# Tuning a nanobody against Spo0F

The starting design is a nanobody modelled against helices and an adjoining loop of stage 0 sporulation protein F (Spo0F), a response regulator from Bacillaceae.

Target sequence: MKKILIVDDQYGIRVLLSELFKKEGYQTLQAANGMTAIELVKQECPDLVILDLKMPGMDGLEVFKNLKKLNEGVQVIFMTAYGELQLVQEFMKLGAITHFAKPFDIEEVCRTVKRVVPLDTKEMVRTK

Starting nanobody: QVQLQESGGGLVQPGGSLRLSCAASGFTSRFYIMSWVRQAPGEGREWVSDIFSRVGLTFYADSVKGRFTIARDNVKNTLYLLMDSLKSDDTAVYYCARSNRITIGRMEYYDHWGQGTQVTVSS

Structure prediction before any mutation:
Amino acid sequence: MKKILIVDDQYGIRVLLSELFKKEGYQTLQAANGMTAIELVKQECPDLVILDLKMPGMDGLEVFKNLKKLNEGVQVIFMTAYGELQLVQEFMKLGAITHFAKPFDIEEVCRTVKRVVPLDTKEMVRTK
Amino acid sequence: QVQLQESGGGLVQPGGSLRLSCAASGFTSRFYIMSWVRQAPGEGREWVSDIFSRVGLTFYADSVKGRFTIARDNVKNTLYLLMDSLKSDDTAVYYCARSNRITIGRMEYYDHWGQGTQVTVSS
């Protein structure tokens, strides 16, 4: 089963994304800060990290660099606020897969995650 | 063509209870957020509550937490707001709204709105 780590200091957003991806057939992990995120990547080796750049007391660029040092193959999608284009360009140069501007279109996020981390047919759950 | 229609508003005494309904139709997305928002006379809109479809997560403004309950009947495609322990400052037009975006309480991103139903709390 594919694992997604969600890194966002906003509890509601973190839980919403976690439950959304669980409904889509993924296993999920949550981190409220960069240090916890780094520990979870080391311990759990997630297939994808969705990283919020706008967290208190956290340099998102430094967190991303640390994740890549721990696992060069880790795929990272980062979440931005409107007007952070220079940060987006820097992260893309460093090898981030793509980015989303908050607030996300729910169906677009699902489609993108499925494209980046495809599920096996056995892991798909029929939706009503 | 998303359509939202509120009902169930009325006059109620302080401390009373009321149930609002929002009949919803025309949804094509599997996931969306349904919300209640209110507007008191002469004031801006105030977010009240969100519910996330199919996930069932709910969120409330601090001003209504513990008194109001948001719920959804997936069979009837109807959103509810159960309002208990009503106060005079709950007097407002209550709107049902929807978003296809991942957000909590960010009314500027709601893409469809109902017409509203009046709730008046007075002695």

All three binding loops take part. In CDR3, Ile102 nestles among the target's Leu16, Leu17, Phe104 and Ile106, while Asn100, Arg101 and Ile102 hydrogen-bond to the target loop's backbone. CDR2 follows the target helix from Gly12 to Lys23, and CDR1 reaches the target's Glu24 and Glu107. The structures here are computed, so every effect on binding is a prediction rather than a measurement.

## V55R and N100Y

What do arginine in CDR2 and tyrosine in CDR3 do?

Result: The mutant is predicted to bind far worse than the start. Val55 lay against the target's Glu19 and Lys23, and Asn100 hydrogen-bonded to its Asp105. Either larger replacement might crowd the interface, but the mutant cannot be placed reliably.

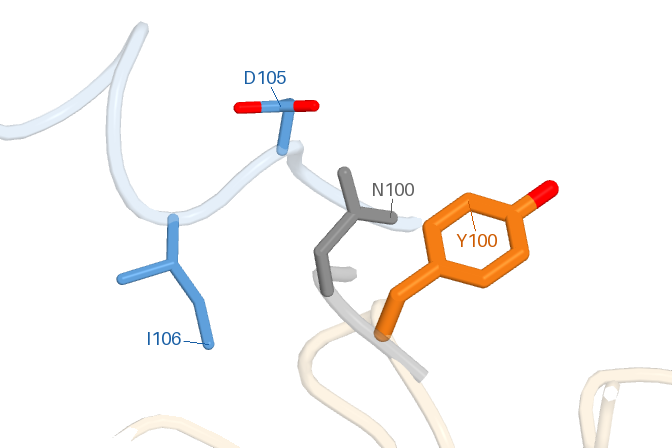
N100Y beside target Asp105 and Ile106, with the old side chain gray, the new one orange and target residues blue. Here and below, any dashes link polar atoms that lie close in one sampled model; some don't hold up in repeat predictions, and the text doesn't count them.

## I33N and I102R

Can polar residues replace isoleucines in CDR1 and CDR3?

Result: The pair is predicted to be damaging. Ile33 only grazed the target, whereas Ile102 occupied its hydrophobic patch. Burying a charge there is plausibly costly, though the new contacts are uncertain and neither mutation is isolated.

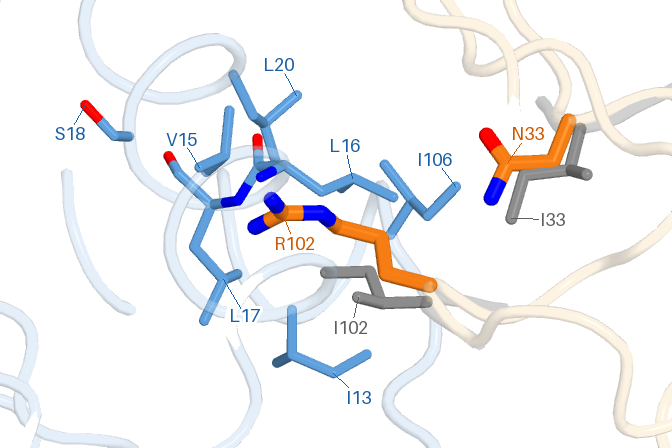
I102R and I33N, overlaid on the baseline's pose, near target Leu16, Leu17 and Ile106.

## F59N

How does asparagine compare with phenylalanine at this CDR2 position?

Result: It makes a poorer predicted binder. Phe59 covered the target's Gly12, where the lack of a side chain lets a ring approach closely. Small, polar asparagine probably covers it less well, although its placement is unresolved.

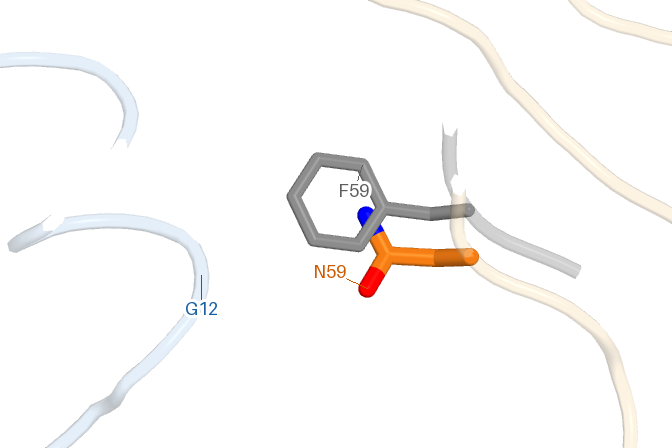
F59N beside target Gly12.

## F59I and R101F

What about isoleucine there, with phenylalanine in CDR3?

Result: Predicted binding is far worse, with no dependable bound arrangement. The ring over the target's Gly12 is gone, and Phe101 has no side-chain donor to replace Arg101's hydrogen bond to the backbone of target Pro103. Either loss could matter.

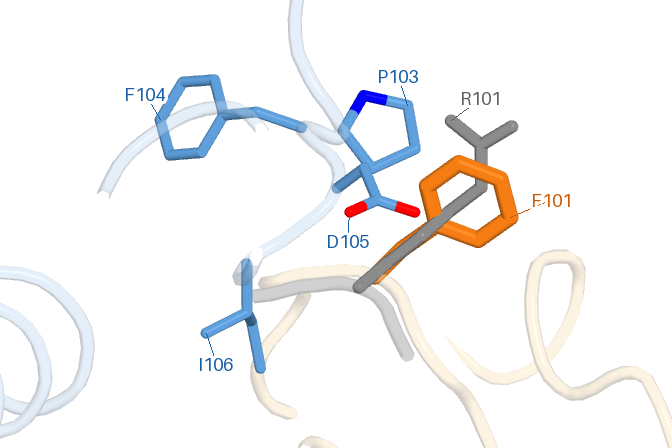
R101F beside target Pro103, Phe104, Asp105 and Ile106.

## V55T and L57V

What happens when CDR2 gains a hydroxyl and a shorter side chain?

Result: This mutant is predicted to bind better and becomes the baseline. Thr55 keeps the contact with target Glu19 but leaves Lys23, while Val57 adds Glu19 to the target contacts Leu57 made, Val15 and Leu16. Elsewhere, binder Arg54 reaches target Lys23, and binder Arg30 loses its salt bridge to Glu24. Threonine may suit these charged surroundings, but the credit belongs to the pair.

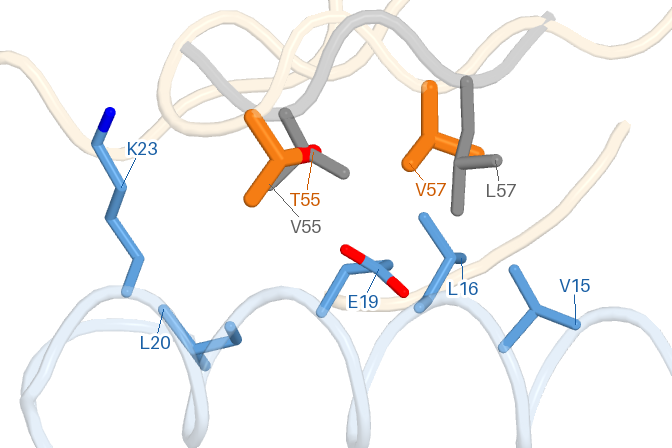
L57V and V55T along target Val15, Leu16, Glu19 and Lys23.

## F52I and T55K

How does CDR2 respond to isoleucine and lysine?

Result: The combination is predicted to be severely damaging. Phe52 rested against the target's Leu16, Leu20 and Ile106, and Thr55 against its Glu19. With the new geometry unclear, an awkward isoleucine fit and repulsion from target Lys23 are both only possibilities.

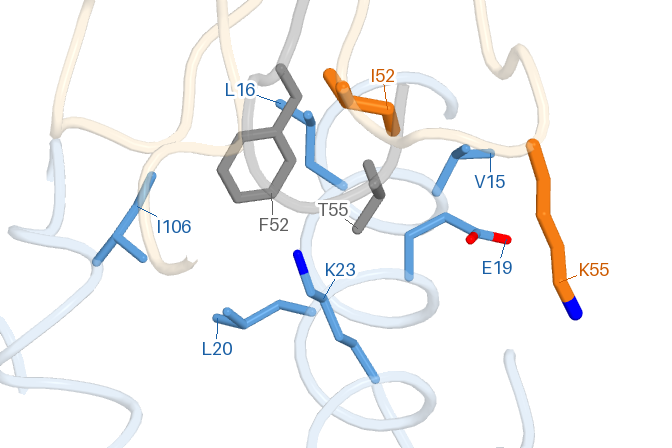
F52I and T55K near target Leu16, Glu19, Leu20, Lys23 and Ile106.

## F52R

Can arginine stand in for the binder's Phe52?

Result: The mutant is a much poorer predicted binder. It finds no convincing position, probably because the target's Leu16, Leu20 and Ile106, which met the ring, offer nothing to compensate a buried charge.

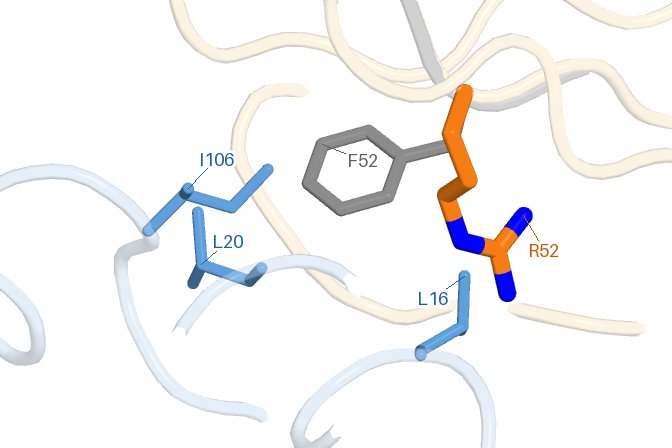
F52R, overlaid on the baseline's pose, near target Leu16, Leu20 and Ile106.

## F52L and S53V

What about leucine there, with valine next door?

Result: The pair is predicted to be advantageous, and both mutations join the baseline. Leu52 retains only target Leu16 from the ring's contacts, and neither Ser53 nor Val53 steadily engages the target. Binder Ile102 gains target Ile13, and binder Thr55 reaches Lys23, but other contacts disappear. These shifts do not clearly explain the gain.

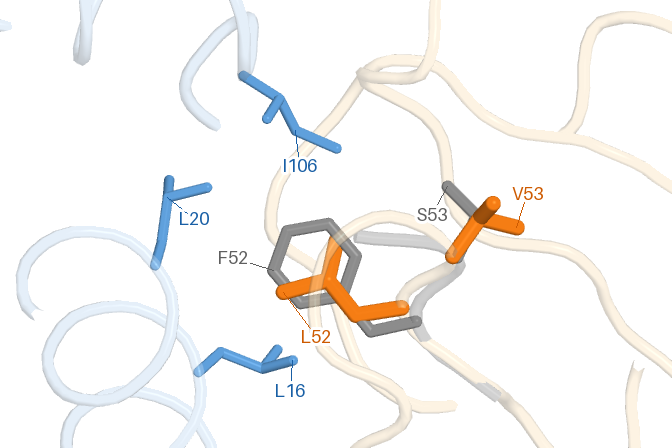
F52L and S53V with target Leu16, Leu20 and Ile106.

## F31S

What follows when CDR1 trades a ring for a hydroxyl?

Result: The nanobody is predicted to bind worse. Phe31 touched the target's Ile106, Glu107 and Cys110. Ser31 loses Cys110 and hydrogen-bonds to Glu107, as does binder Ser29. The new bonds apparently cannot repay the lost nonpolar surface.

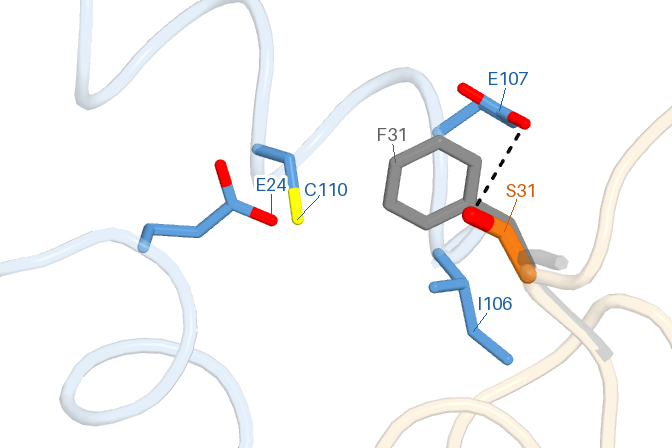
F31S near target Glu24, Ile106, Glu107 and Cys110.

## I104Y

How does tyrosine fare at this CDR3 position?

Result: It is predicted to be highly damaging. Binder Ile104 met the target's Gly12 and Leu16, but Tyr104 keeps only Gly12, and binder Ile102 loses target Ile13. The larger ring may disturb the loop's close fit.

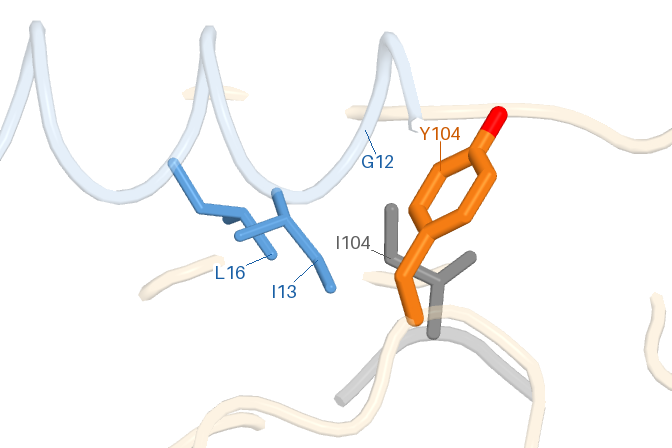
I104Y beside target Gly12, Ile13 and Leu16.

## S29D and I33L

What do aspartate and leucine bring to CDR1?

Result: They yield a far poorer predicted binder, whose orientation is uncertain. Ser29 brushed the target's Glu107, which might repel aspartate. Ile33 leaned on the target's Ile106, where leucine's different branching might fit less well.

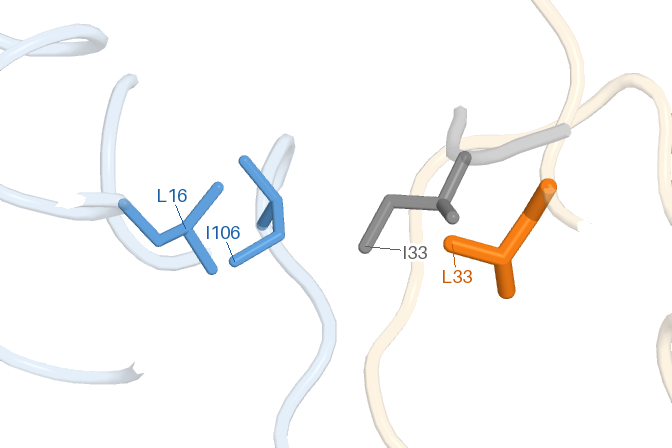
I33L beside target Leu16 and Ile106.

## S99T

Does an extra methyl group in CDR3 matter?

Result: The mutant is predicted to bind better and is carried forward as the baseline. Both serine and threonine only skim the target's Ile106, so contacts do not explain the improvement. Threonine's branching may steady the loop.

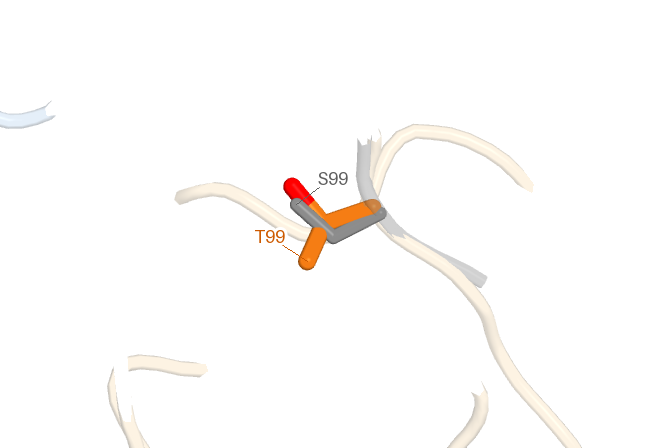
S99T, with no target residue close enough to be drawn.

## T55K and T99V

What if threonines in CDR2 and CDR3 become lysine and valine?

Result: Binding is predicted to be much worse, and no trustworthy complex emerges. Thr55 contacted the target's Glu19 and Lys23, so lysine could bring like charges together. Val99 keeps threonine's shape near target Ile106 but lacks a hydroxyl that might support the loop.

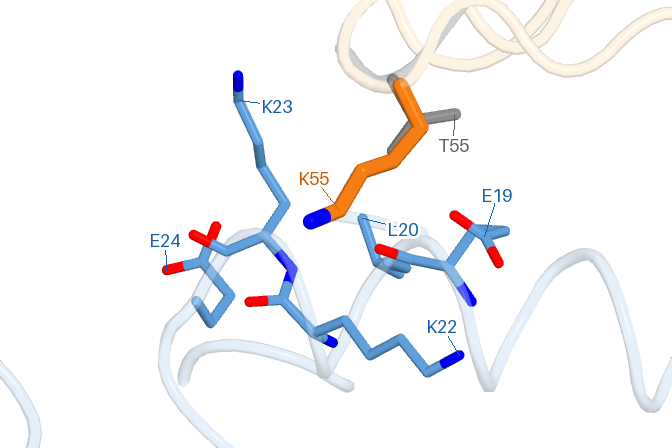
T55K, overlaid on the baseline's pose, near target Glu19, Lys22 and Lys23.

## R54Y

Can tyrosine take over from arginine in CDR2?

Result: The swap is predicted to be tolerated, with about the same binding, so the baseline stays. Arg54 touched target Lys23 and formed a salt bridge with Glu24. Tyr54 hydrogen-bonds to that glutamate and lies against the target's Leu20 and Lys23, apparently an even trade.

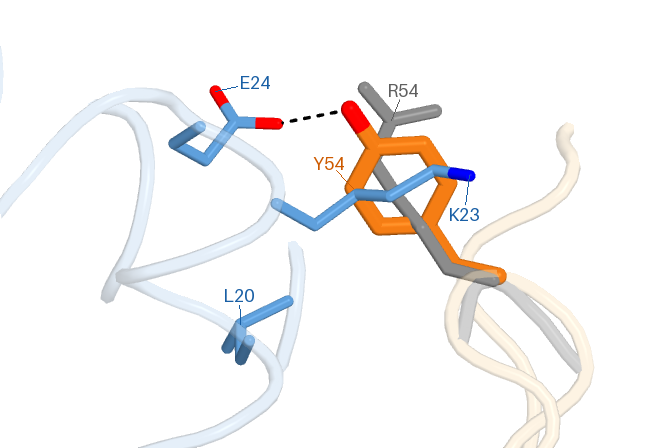
R54Y beside target Leu20, Lys23 and Glu24.

## R54L and N100K

How about leucine there, with lysine in CDR3?

Result: Predicted binding is essentially unchanged, and neither mutation is kept. Leu54 still meets target Lys23, without the salt bridge. Lys100 loses asparagine's hydrogen bond to target Asp105 but preserves the backbone bond to Ile106. Both lost interactions therefore seem dispensable.

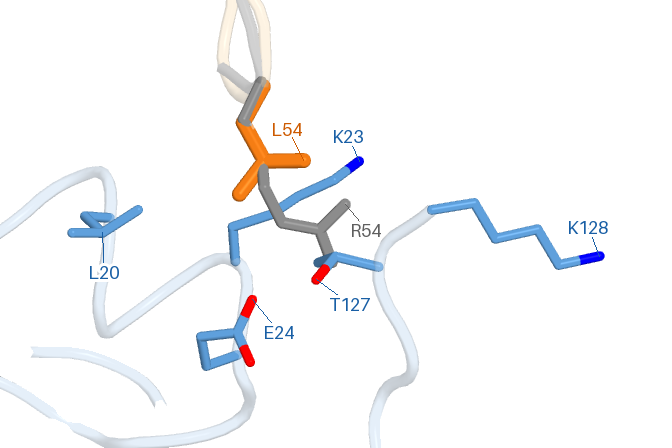
R54L near target Leu20, Lys23 and Glu24.

## T55I and R101K

What comes of isoleucine in CDR2 and a different positive residue in CDR3?

Result: This mutant is predicted to bind worse. Ile55 adds target Leu20 to threonine's contacts. Lys101 touches the target's Pro103 and Phe104 but lacks arginine's hydrogen bond to the Pro103 backbone. Binder Phe31 and Arg54 also lose target Cys110 and Lys23, respectively. Either mutation could be responsible.

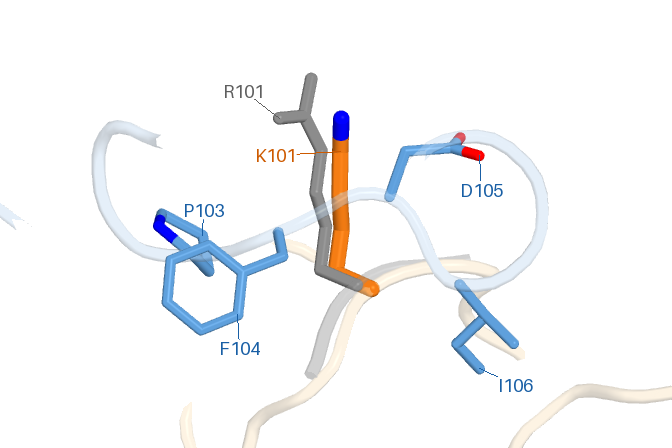
R101K beside target Pro103, Phe104, Asp105 and Ile106.

## The best design: F52L, S53V, V55T, L57V and S99T

The baseline reached with S99T is the best overall. It is predicted to bind far better than the start, with a confidently modelled interface.

Final nanobody: QVQLQESGGGLVQPGGSLRLSCAASGFTSRFYIMSWVRQAPGEGREWVSDILVRTGVTFYADSVKGRFTIARDNVKNTLYLLMDSLKSDDTAVYYCARTNRITIGRMEYYDHWGQGTQVTVSS

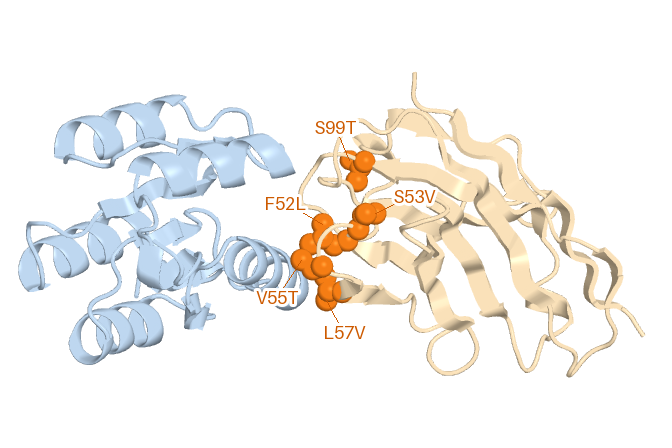
The final complex, with the target pale blue, the binder pale orange and side chains that differ from the start as orange spheres.

## What this target wants

The predictions favor nonpolar coverage of the target's Leu16 and Ile106, alongside backbone hydrogen bonds to its Pro103–Ile106 loop. The binder's CDR3 supplies both, with Ile102 in the hydrophobic patch, Ile104 against the helix and Arg101 bonding to target Pro103. Binder position 100 appears to work mainly through its backbone, and threonine is favored over serine at 99.

Around this core, the favored binder has phenylalanine at 31 and 59, isoleucine at 33, and the CDR2 combination of Leu52, Val53, Thr55 and Val57. Position 54 is permissive, accepting arginine, tyrosine or leucine.

The predictions argue against small polar residues at binder positions 31 and 59, arginine at 52 and tyrosine at 104. Positive charge at 55 or 102 and replacing Arg101 also look risky, although that evidence comes only from paired mutations.